# Editing a minibinder against a DUF3800 domain-containing protein

The target was a DUF3800 domain-containing protein from Streptomycetaceae.

Target sequence: MGMVMFVDETTSGDRGAGWGIEIAEERLALRELIRRRVFQEVAEYNARTPGVFQGLVQPEDTERVLNGYALRTPRRIDPEAQSELALKAFAGNGFLVLVGERQVTGLDEEIEPALGTEVTFLKLVPLVGG

Starting binder sequence: SKRERIIARNLRNAVASRVRKYGVSKEEIDKIVDAAREHMSEEDYEKVREIAEENAGDPDEAVYAIADYLAERENIEALGIALQVLLSQ

Modelled complex:
Amino acid sequence: MGMVMFVDETTSGDRGAGWGIEIAEERLALRELIRRRVFQEVAEYNARTPGVFQGLVQPEDTERVLNGYALRTPRRIDPEAQSELALKAFAGNGFLVLVGERQVTGLDEEIEPALGTEVTFLKLVPLVGG
Amino acid sequence: SKRERIIARNLRNAVASRVRKYGVSKEEIDKIVDAAREHMSEEDYEKVREIAEENAGDPDEAVYAIADYLAERENIEALGIALQVLLSQ
Repeated sequence: MGMVMFVDETTSGDRGAGWGIEIAEERLALRELIRRRVFQEVAEYNARTPGVFQGLVQPEDTERVLNGYALRTPRRIDPEAQSELALKAFAGNGFLVLVGERQVTGLDEEIEPALGTEVTFLKLVPLVGG
Repeated sequence: SKRERIIARNLRNAVASRVRKYGVSKEEIDKIVDAAREHMSEEDYEKVREIAEENAGDPDEAVYAIADYLAERENIEALGIALQVLLSQ
């Protein structure tokens, strides 16, 4: 068990500073890793004064802004619904997941979050006109 | 940098995996080259076109070779575009 570092990056070279989450399990499926990330970012958003959601995937009824997604009206985000959106985005290749230096392509593939493991969420840049 | 190499190789592998599973058409290759053109140097663009022409009879091999070349050049943007074109088909 240990601290897993999440790093967000785009194919245009944008890269976040990274942030960590502690994982007690020696192994867990990628599905669960994504779910925990989403639950954490939703919990942090829901605990704050309404503002910009800085999460993995776009919630419903939001606009993309410089540092995340702006909700048109203040509301709490449902972490289960948000997790389902993230899993669908992964299944549709909206982002790739690298554990260390290797891509994990299956939601049921198990990850060993050893000490110092980095997990990169690589977002694809939208095509021109899209 | 080492991170750019890692990302490029993983994007290359994702492109190759998609082509292995679904194949690729010449039209898709043309779309990839056109969409990625502004993210390639003139040298890289000429080489990519050469690879596509040399492999015109085997589109899958053309994309494998193009992806390998772009990964060697650590061209993350072009590789990302190639993957997006394949995924949008």

All structures and effects on binding described here were computed predictions, not measurements.

## Mutant 1: I7R

After I7R, the binder was predicted to hold the target more loosely than the starting design, which remained the working design. Ile7, on binder helix 1, had rested against the target's Glu9 and Leu122. Arginine might have paired with the glutamate, but this mutant could not be placed reliably on the target, so its contacts offered no explanation.

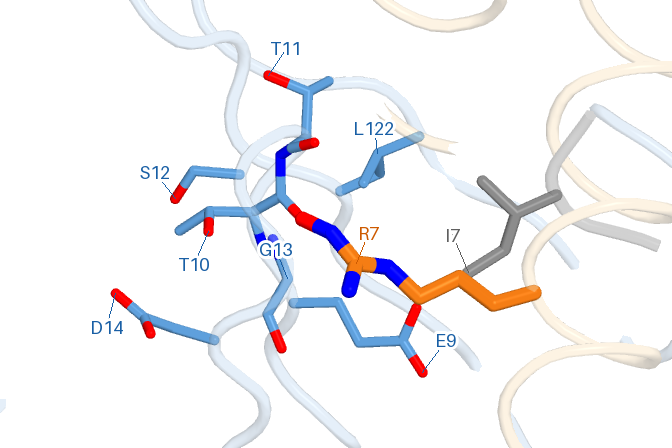
I7R near target Glu9, Thr11 and Leu122, with the old side chain gray, the new one orange and target residues blue. These views use one predicted model apiece and draw its polar contacts as dashes; some don't hold up in repeat predictions, and the text doesn't count them.

## Mutant 2: A14Y

A14Y reduced predicted target engagement relative to the working design and was dropped. Ala14, also on binder helix 1, had only grazed the target's Leu96 and Gln103. No dependable binding pose emerged with tyrosine, perhaps because the ring needed more room than this spot allowed.

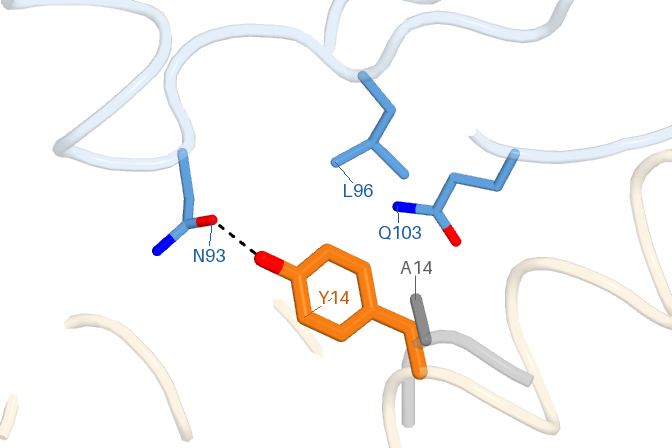
A14Y beside target Asn93, Leu96 and Gln103.

## Mutant 3: L87K

The binder bearing L87K was predicted to engage the target more tightly than the working design, and replaced it. Leu87, on binder helix 5, had touched the target's Asn93; lysine kept that contact and also reached target Leu124. A flexible chain with a charged tip probably suited this partly polar site better than a branched hydrocarbon.

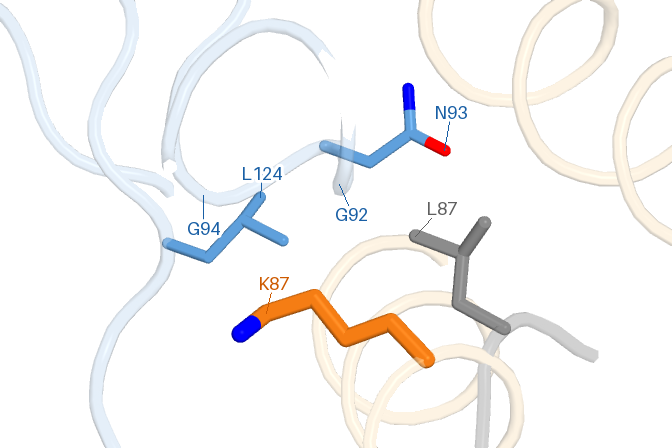
L87K with target Gly92, Asn93, Gly94 and Leu124.

## Mutant 4: N10A

After N10A, the modelled hold on the target was far tighter than the working design's, and the edit was kept. Asn10, on binder helix 1, had leaned on target Leu98 and hydrogen-bonded to the backbone of Glu101 and Gln103. Alanine simply sat against Gln103, while the binder's Leu11 and Arg18 gained contact with target Leu96 and Asn93, respectively. The smaller side chain may have let the helix settle better, outweighing the lost hydrogen bonds.

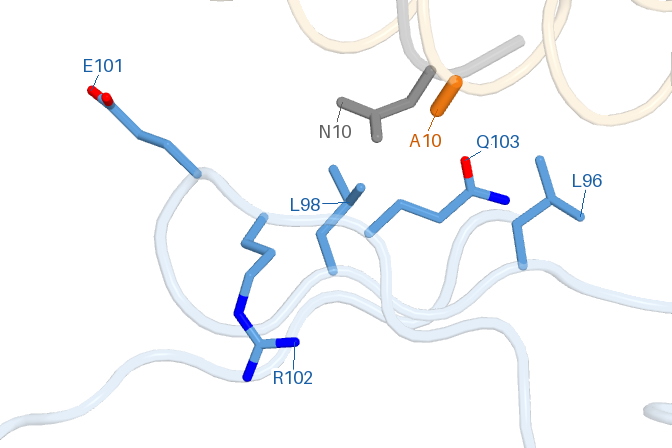
N10A facing target Leu96, Leu98, Glu101 and Gln103.

## Mutant 5: A10Y and K87H

Together, A10Y and K87H sharply reduced predicted engagement relative to the working design, and neither was kept. The binder's Tyr10 spread across target Leu98, Arg102 and Gln103 and restored the backbone hydrogen bonds that asparagine had made. Its His87 left target Asn93 and Leu124 for Gly92 and Gly94, bonding to the Gly92 backbone.

Elsewhere, binder Arg3 and Arg18 lost their hydrogen bonds to target Thr120 and Asn93, and binder Ile7 came off target Leu122. Local gains apparently cost the wider fit, though either edit could have been responsible.

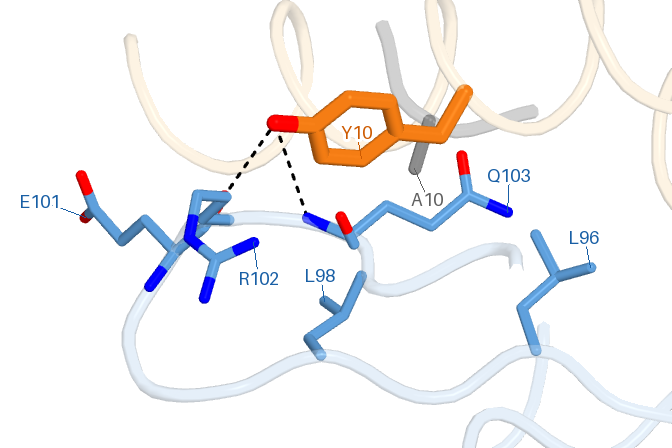
A10Y among target Leu98, Glu101, Arg102 and Gln103.

## Mutant 6: K21R and K87R

The binder bearing K21R and K87R was expected to engage more tightly than the working design, and both edits were carried forward. Binder position 21, on helix 1, made no lasting contact with either side chain. Binder Arg87 gave up target Leu124 but lay against Asn93 and Gly94 and hydrogen-bonded to the backbone of Gly92 and Asn93. The binder's Arg18 also gained a bond to the Gly92 backbone.

Arginine's guanidinium group is a good donor to loop carbonyls, making K87R the likelier contributor, although it was not tested alone.

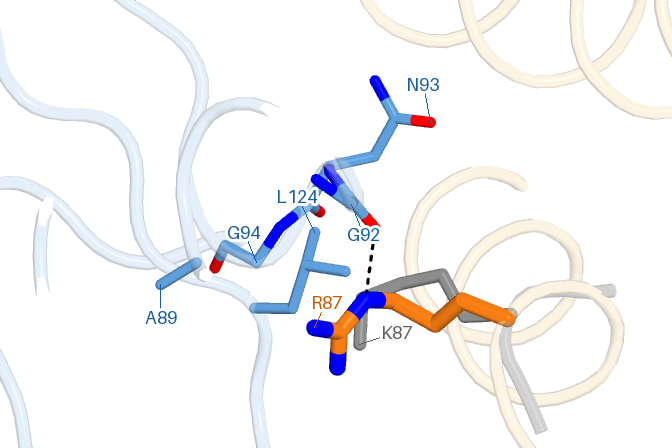
K87R beside target Gly92, Asn93, Gly94 and Leu124.

## Mutant 7: N75L and E77L

After N75L and E77L, the binder was predicted to hold on about as tightly as the working design, which stayed unchanged. Position 75, in a binder loop, had no consistent target contact before or after. On binder helix 5, Glu77 had touched target Ser12, whereas Leu77 met Thr11 and Val125. Extra hydrophobic surface here seemed merely to exchange comparable contacts.

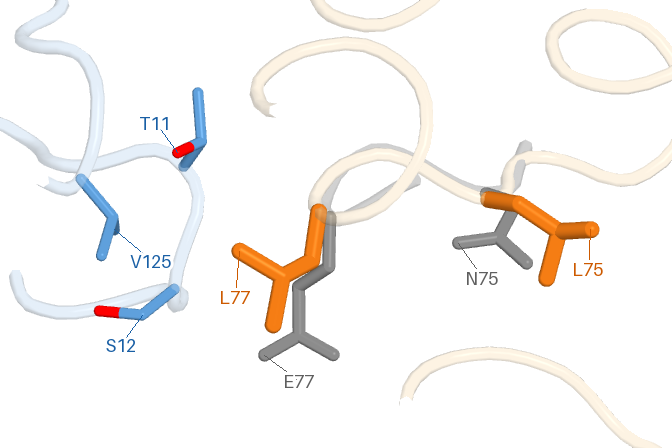
E77L and N75L with target Thr11, Ser12 and Val125.

## Mutant 8: A10N and I76Q

The computed effect of A10N with I76Q was a large drop in engagement from the working design, so both were discarded. Binder Asn10 recovered its original contacts, and Gln76, on helix 5, kept isoleucine's contact with target Thr11 while adding a bond to its backbone. However, the binder's Lys2, Ile6 and Leu11 lost their packing against target Glu101, Leu98 and Leu96, respectively. Given mutant 4, restoring asparagine probably explained much of the drop; the share of I76Q was unresolved.

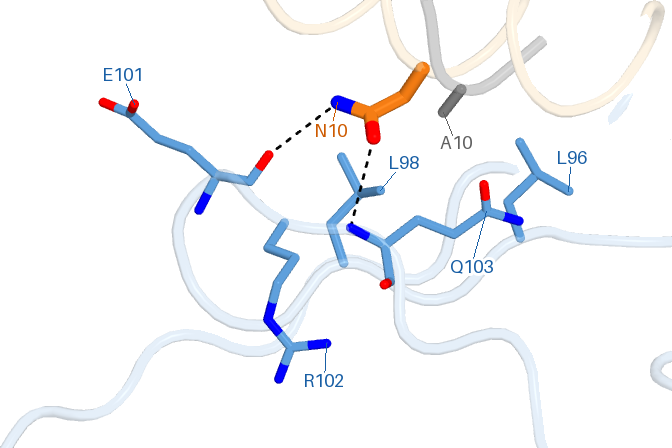
A10N facing target Leu96, Leu98, Glu101 and Gln103.

## Mutant 9: A10T, I76S and I81P

The binder bearing A10T, I76S and I81P was predicted to engage less tightly than the working design and was set aside. Its Thr10 reached target Leu96 and Leu98 as well as Gln103, but its shortened Ser76 only brushed Thr11. Binder Pro81, like the isoleucine before it, hardly met target Leu127.

The binder's Lys2, Leu11 and Val85 also lost packing against target Glu101, Leu96 and Leu127. Crowding at position 10, thinner contact at 76 and proline distorting helix 5 were all plausible causes.

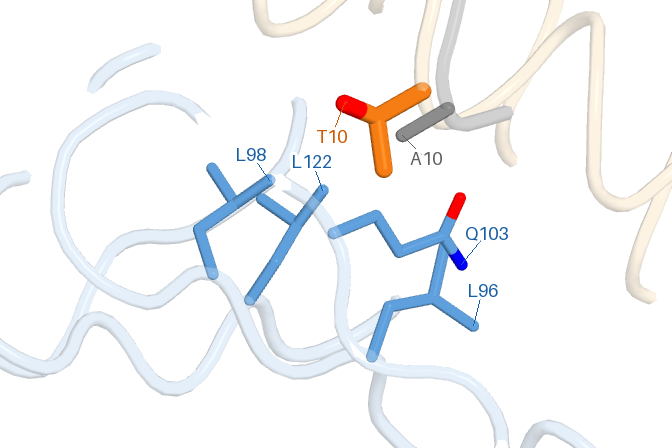
A10T among target Leu96, Leu98, Gln103 and Leu122.

## Mutant 10: R3E and E77Y

After R3E and E77Y, the predicted hold was far looser than the working design's, and neither edit survived. Arg3, on binder helix 1, had formed a salt bridge with target Glu9 and a hydrogen bond with Thr120, despite the nearby positive charge of target Arg15. Glutamate paired with Arg15 instead but faced the negative Glu9.

Binder Tyr77 kept contact with target Ser12 and added Val125, while binder Lys2 stopped packing against target Glu101. The charge reversal was the stronger suspect, though it was not isolated.

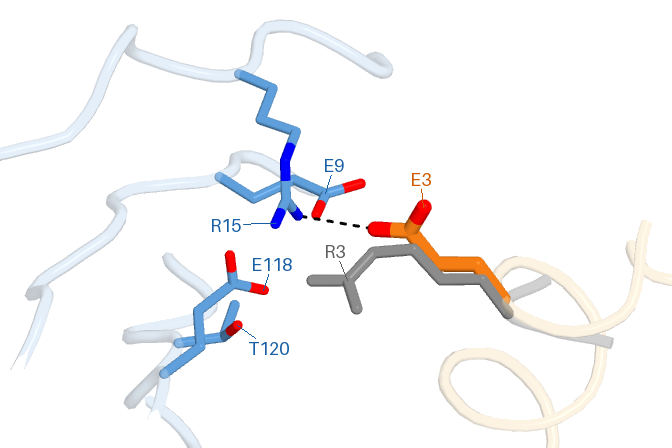
R3E near target Glu9, Arg15, Glu118 and Thr120.

## Mutant 11: I76V and Q84V

I76V and Q84V left predicted engagement comparable to the working design's and were not adopted. On binder helix 5, Val76 still touched target Thr11, and Val84 stayed against target Leu124 and Leu127 without glutamine's hydrogen bond to the Val125 backbone. Binder Arg18 lost its bond to target Asn93, but binder Ala14 and Ile81 gained packing with Asn93 and Leu127, which may have compensated.

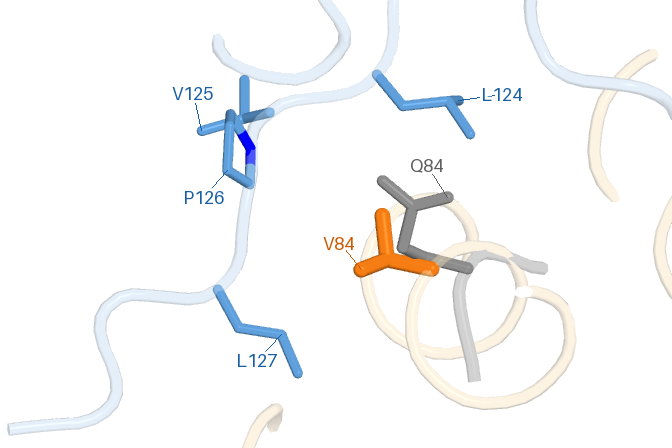
Q84V alongside target Leu124, Val125, Pro126 and Leu127.

## Mutant 12: I76V, Q84V and R87Y

The binder bearing I76V, Q84V and R87Y was computed to engage far less tightly than the working design and was dropped. The valines made the same contacts as in mutant 11, whose neutral outcome pointed to R87Y as the cause here. Binder Tyr87 touched and hydrogen-bonded to target Asn93 but lacked arginine's bonds to the loop backbone. The binder's Arg18 also lost its bonds to target Gly92 and Asn93, and its Leu11 left target Leu96.

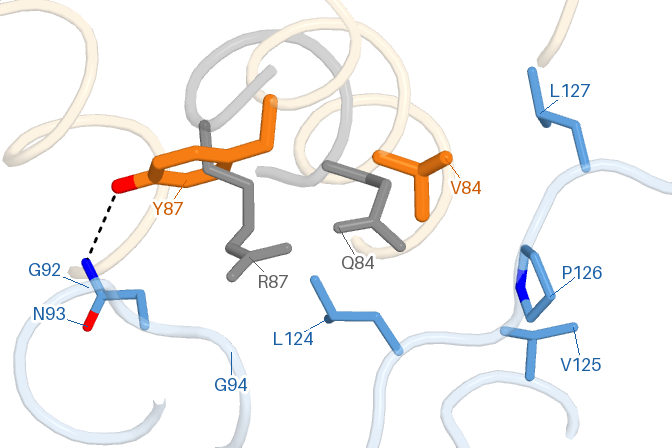
Q84V and R87Y with target Gly92 to Gly94 and Leu124 to Leu127.

## Mutant 13: R87Y

After R87Y alone, the binder was predicted to hold on far more loosely than the working design, so arginine stayed. This time binder Tyr87 did bond to the backbone of target Gly92 and Asn93, and binder Ala14 gained contact with Asn93. Yet the binder's Arg18 again lost its bonds to those residues, and its Leu83 came away from Asn93. The rigid, uncharged ring apparently could match arginine's hydrogen bonds without preserving the surrounding contacts.

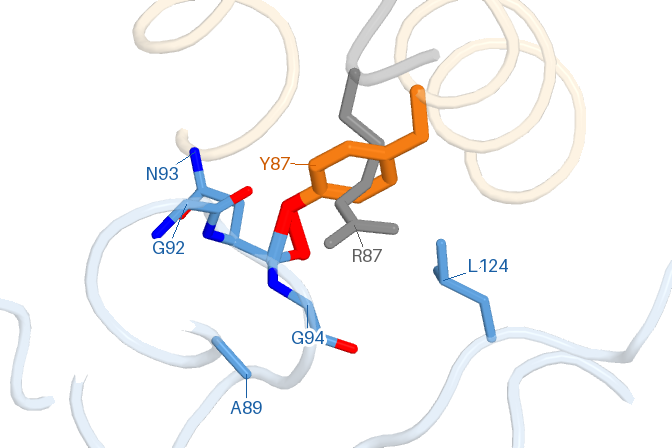
R87Y beside target Gly92, Asn93, Gly94 and Leu124.

## Mutant 14: L83R and Q84R

L83R with Q84R greatly reduced predicted engagement, leaving the working design in place. On binder helix 5, Leu83 had nestled against target Asn93 and Leu124, while Gln84 had lain along Leu124 and Leu127 and bonded to the Val125 backbone. The mutant gave no trustworthy pose to inspect, but adjacent positive charges would plausibly be costly to bury against this largely hydrophobic stretch.

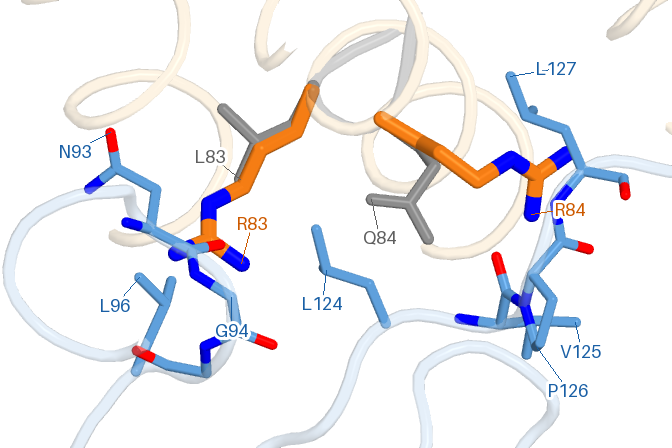
L83R and Q84R, laid onto the earlier design's pose, near target Asn93, Leu124, Val125 and Leu127.

## Mutant 15: I6V

The binder bearing I6V was expected to engage about as tightly as the working design, which kept its isoleucine. Ile6, on binder helix 1, had spanned target Leu98 and Glu101, whereas the shorter valine reached only Glu101. That particular contact with Leu98 seemed to matter little.

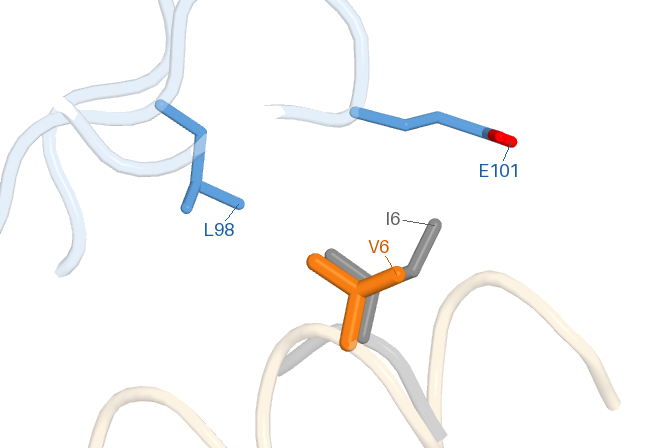
I6V next to target Leu98 and Glu101.

## Mutant 16: I7R, S17D and R18M

After I7R, S17D and R18M, the modelled hold was tighter than the working design's, and all three helix 1 edits were carried forward. Binder Arg7 kept isoleucine's contact with target Leu122, added Leu98 and formed a salt bridge with Glu9, although it sat near target Arg15. Binder Asp17 hydrogen-bonded to target Asn93, where serine had made no lasting contact. Binder Met18 stayed against Asn93 without arginine's hydrogen bonds.

The binder's Ala14 also gained contact with Asn93, and its Arg21 bonded to the backbone of target Ala91. Meanwhile, its Arg3 and Arg87 lost bonds to target Thr120 and the Asn93 backbone, respectively. Since I7R alone had hurt the starting design, its effect probably depended on the accompanying or earlier edits, and no single change could take the credit.

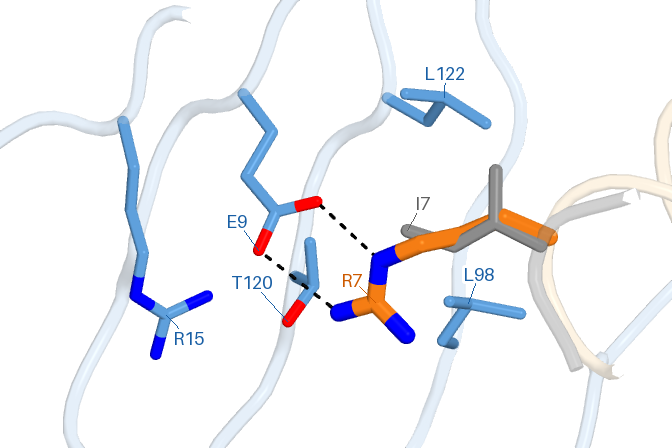
I7R among target Glu9, Arg15, Leu98 and Leu122.

## Mutant 17: R7K and A14T

R7K and A14T gave predicted engagement comparable to the working design's and were not kept. Binder Lys7 retained the salt bridge to target Glu9 and contact with Leu122 but no longer reached Leu98. Binder Thr14 kept alanine's contacts with target Asn93 and Leu96 and added a hydrogen bond to Gln103.

The binder's Arg3 regained its bond to target Thr120, while its Asp17 and Met18 lost their interactions with Asn93 and its Arg21 lost the bond to Ala91. Gains and losses appeared to cancel.

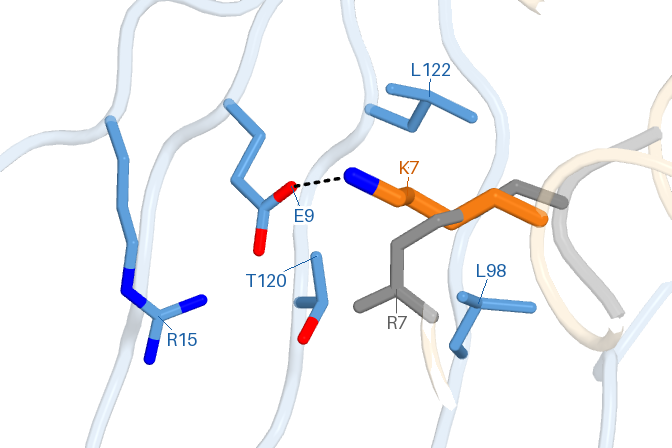
R7K among target Glu9, Arg15, Leu98, Thr120 and Leu122.

## The final design

The best design was mutant 16, predicted to bind far more tightly than the start, with a confidently modelled interface. Its net edits were I7R, N10A, S17D, R18M, K21R and L87R.

Final binder sequence: SKRERIRARALRNAVADMVRRYGVSKEEIDKIVDAAREHMSEEDYEKVREIAEENAGDPDEAVYAIADYLAERENIEALGIALQVLRSQ

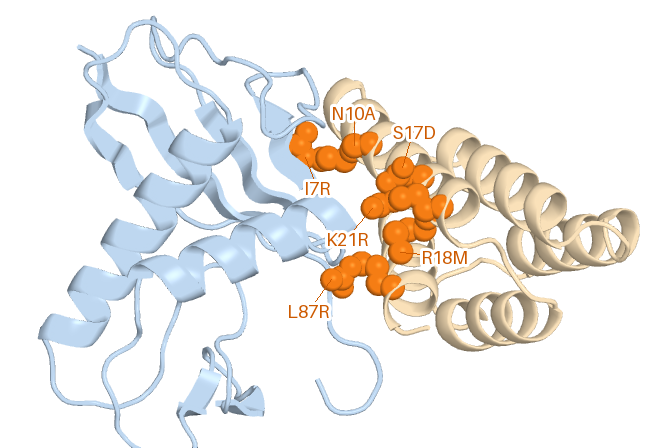
The final complex, with the target pale blue, the binder pale orange and side chains that differ from the start as orange spheres.

## What this target wants from a binder

The predictions favored an interface carried by binder helices 1 and 5. On helix 1, the clearest preference was for alanine at position 10, facing target Gln103, with binder Ile6 and Leu11 covering the target's Leu96, Leu98 and Leu122. A small side chain suited binder position 14. Positive residues at binder positions 2, 3 and, in the final context, 7 paired with target Glu101 and Glu9. Binder Asp17, Met18 and Arg21 met the target around Ala91 and Asn93, though their separate contributions were untested.

On helix 5, the predictions favored a long, positive side chain at position 87, beside target Gly92 to Gly94. Uncharged residues at binder positions 83 to 85 covered target Leu124 and Leu127. Binder positions 76 and 77, near target Thr11 and Ser12, tolerated valine and leucine, respectively.

The predictions argued against tyrosine at binder position 14 or 87 and asparagine at 10. With less certainty, because the edits came in groups, they also disfavored tyrosine or threonine at 10, glutamate at 3, polar residues at 76, proline at 81 and paired arginines at 83 and 84. An added hydrogen bond was a poor guide to predicted binding unless the fit of the surrounding helix was also taken into account.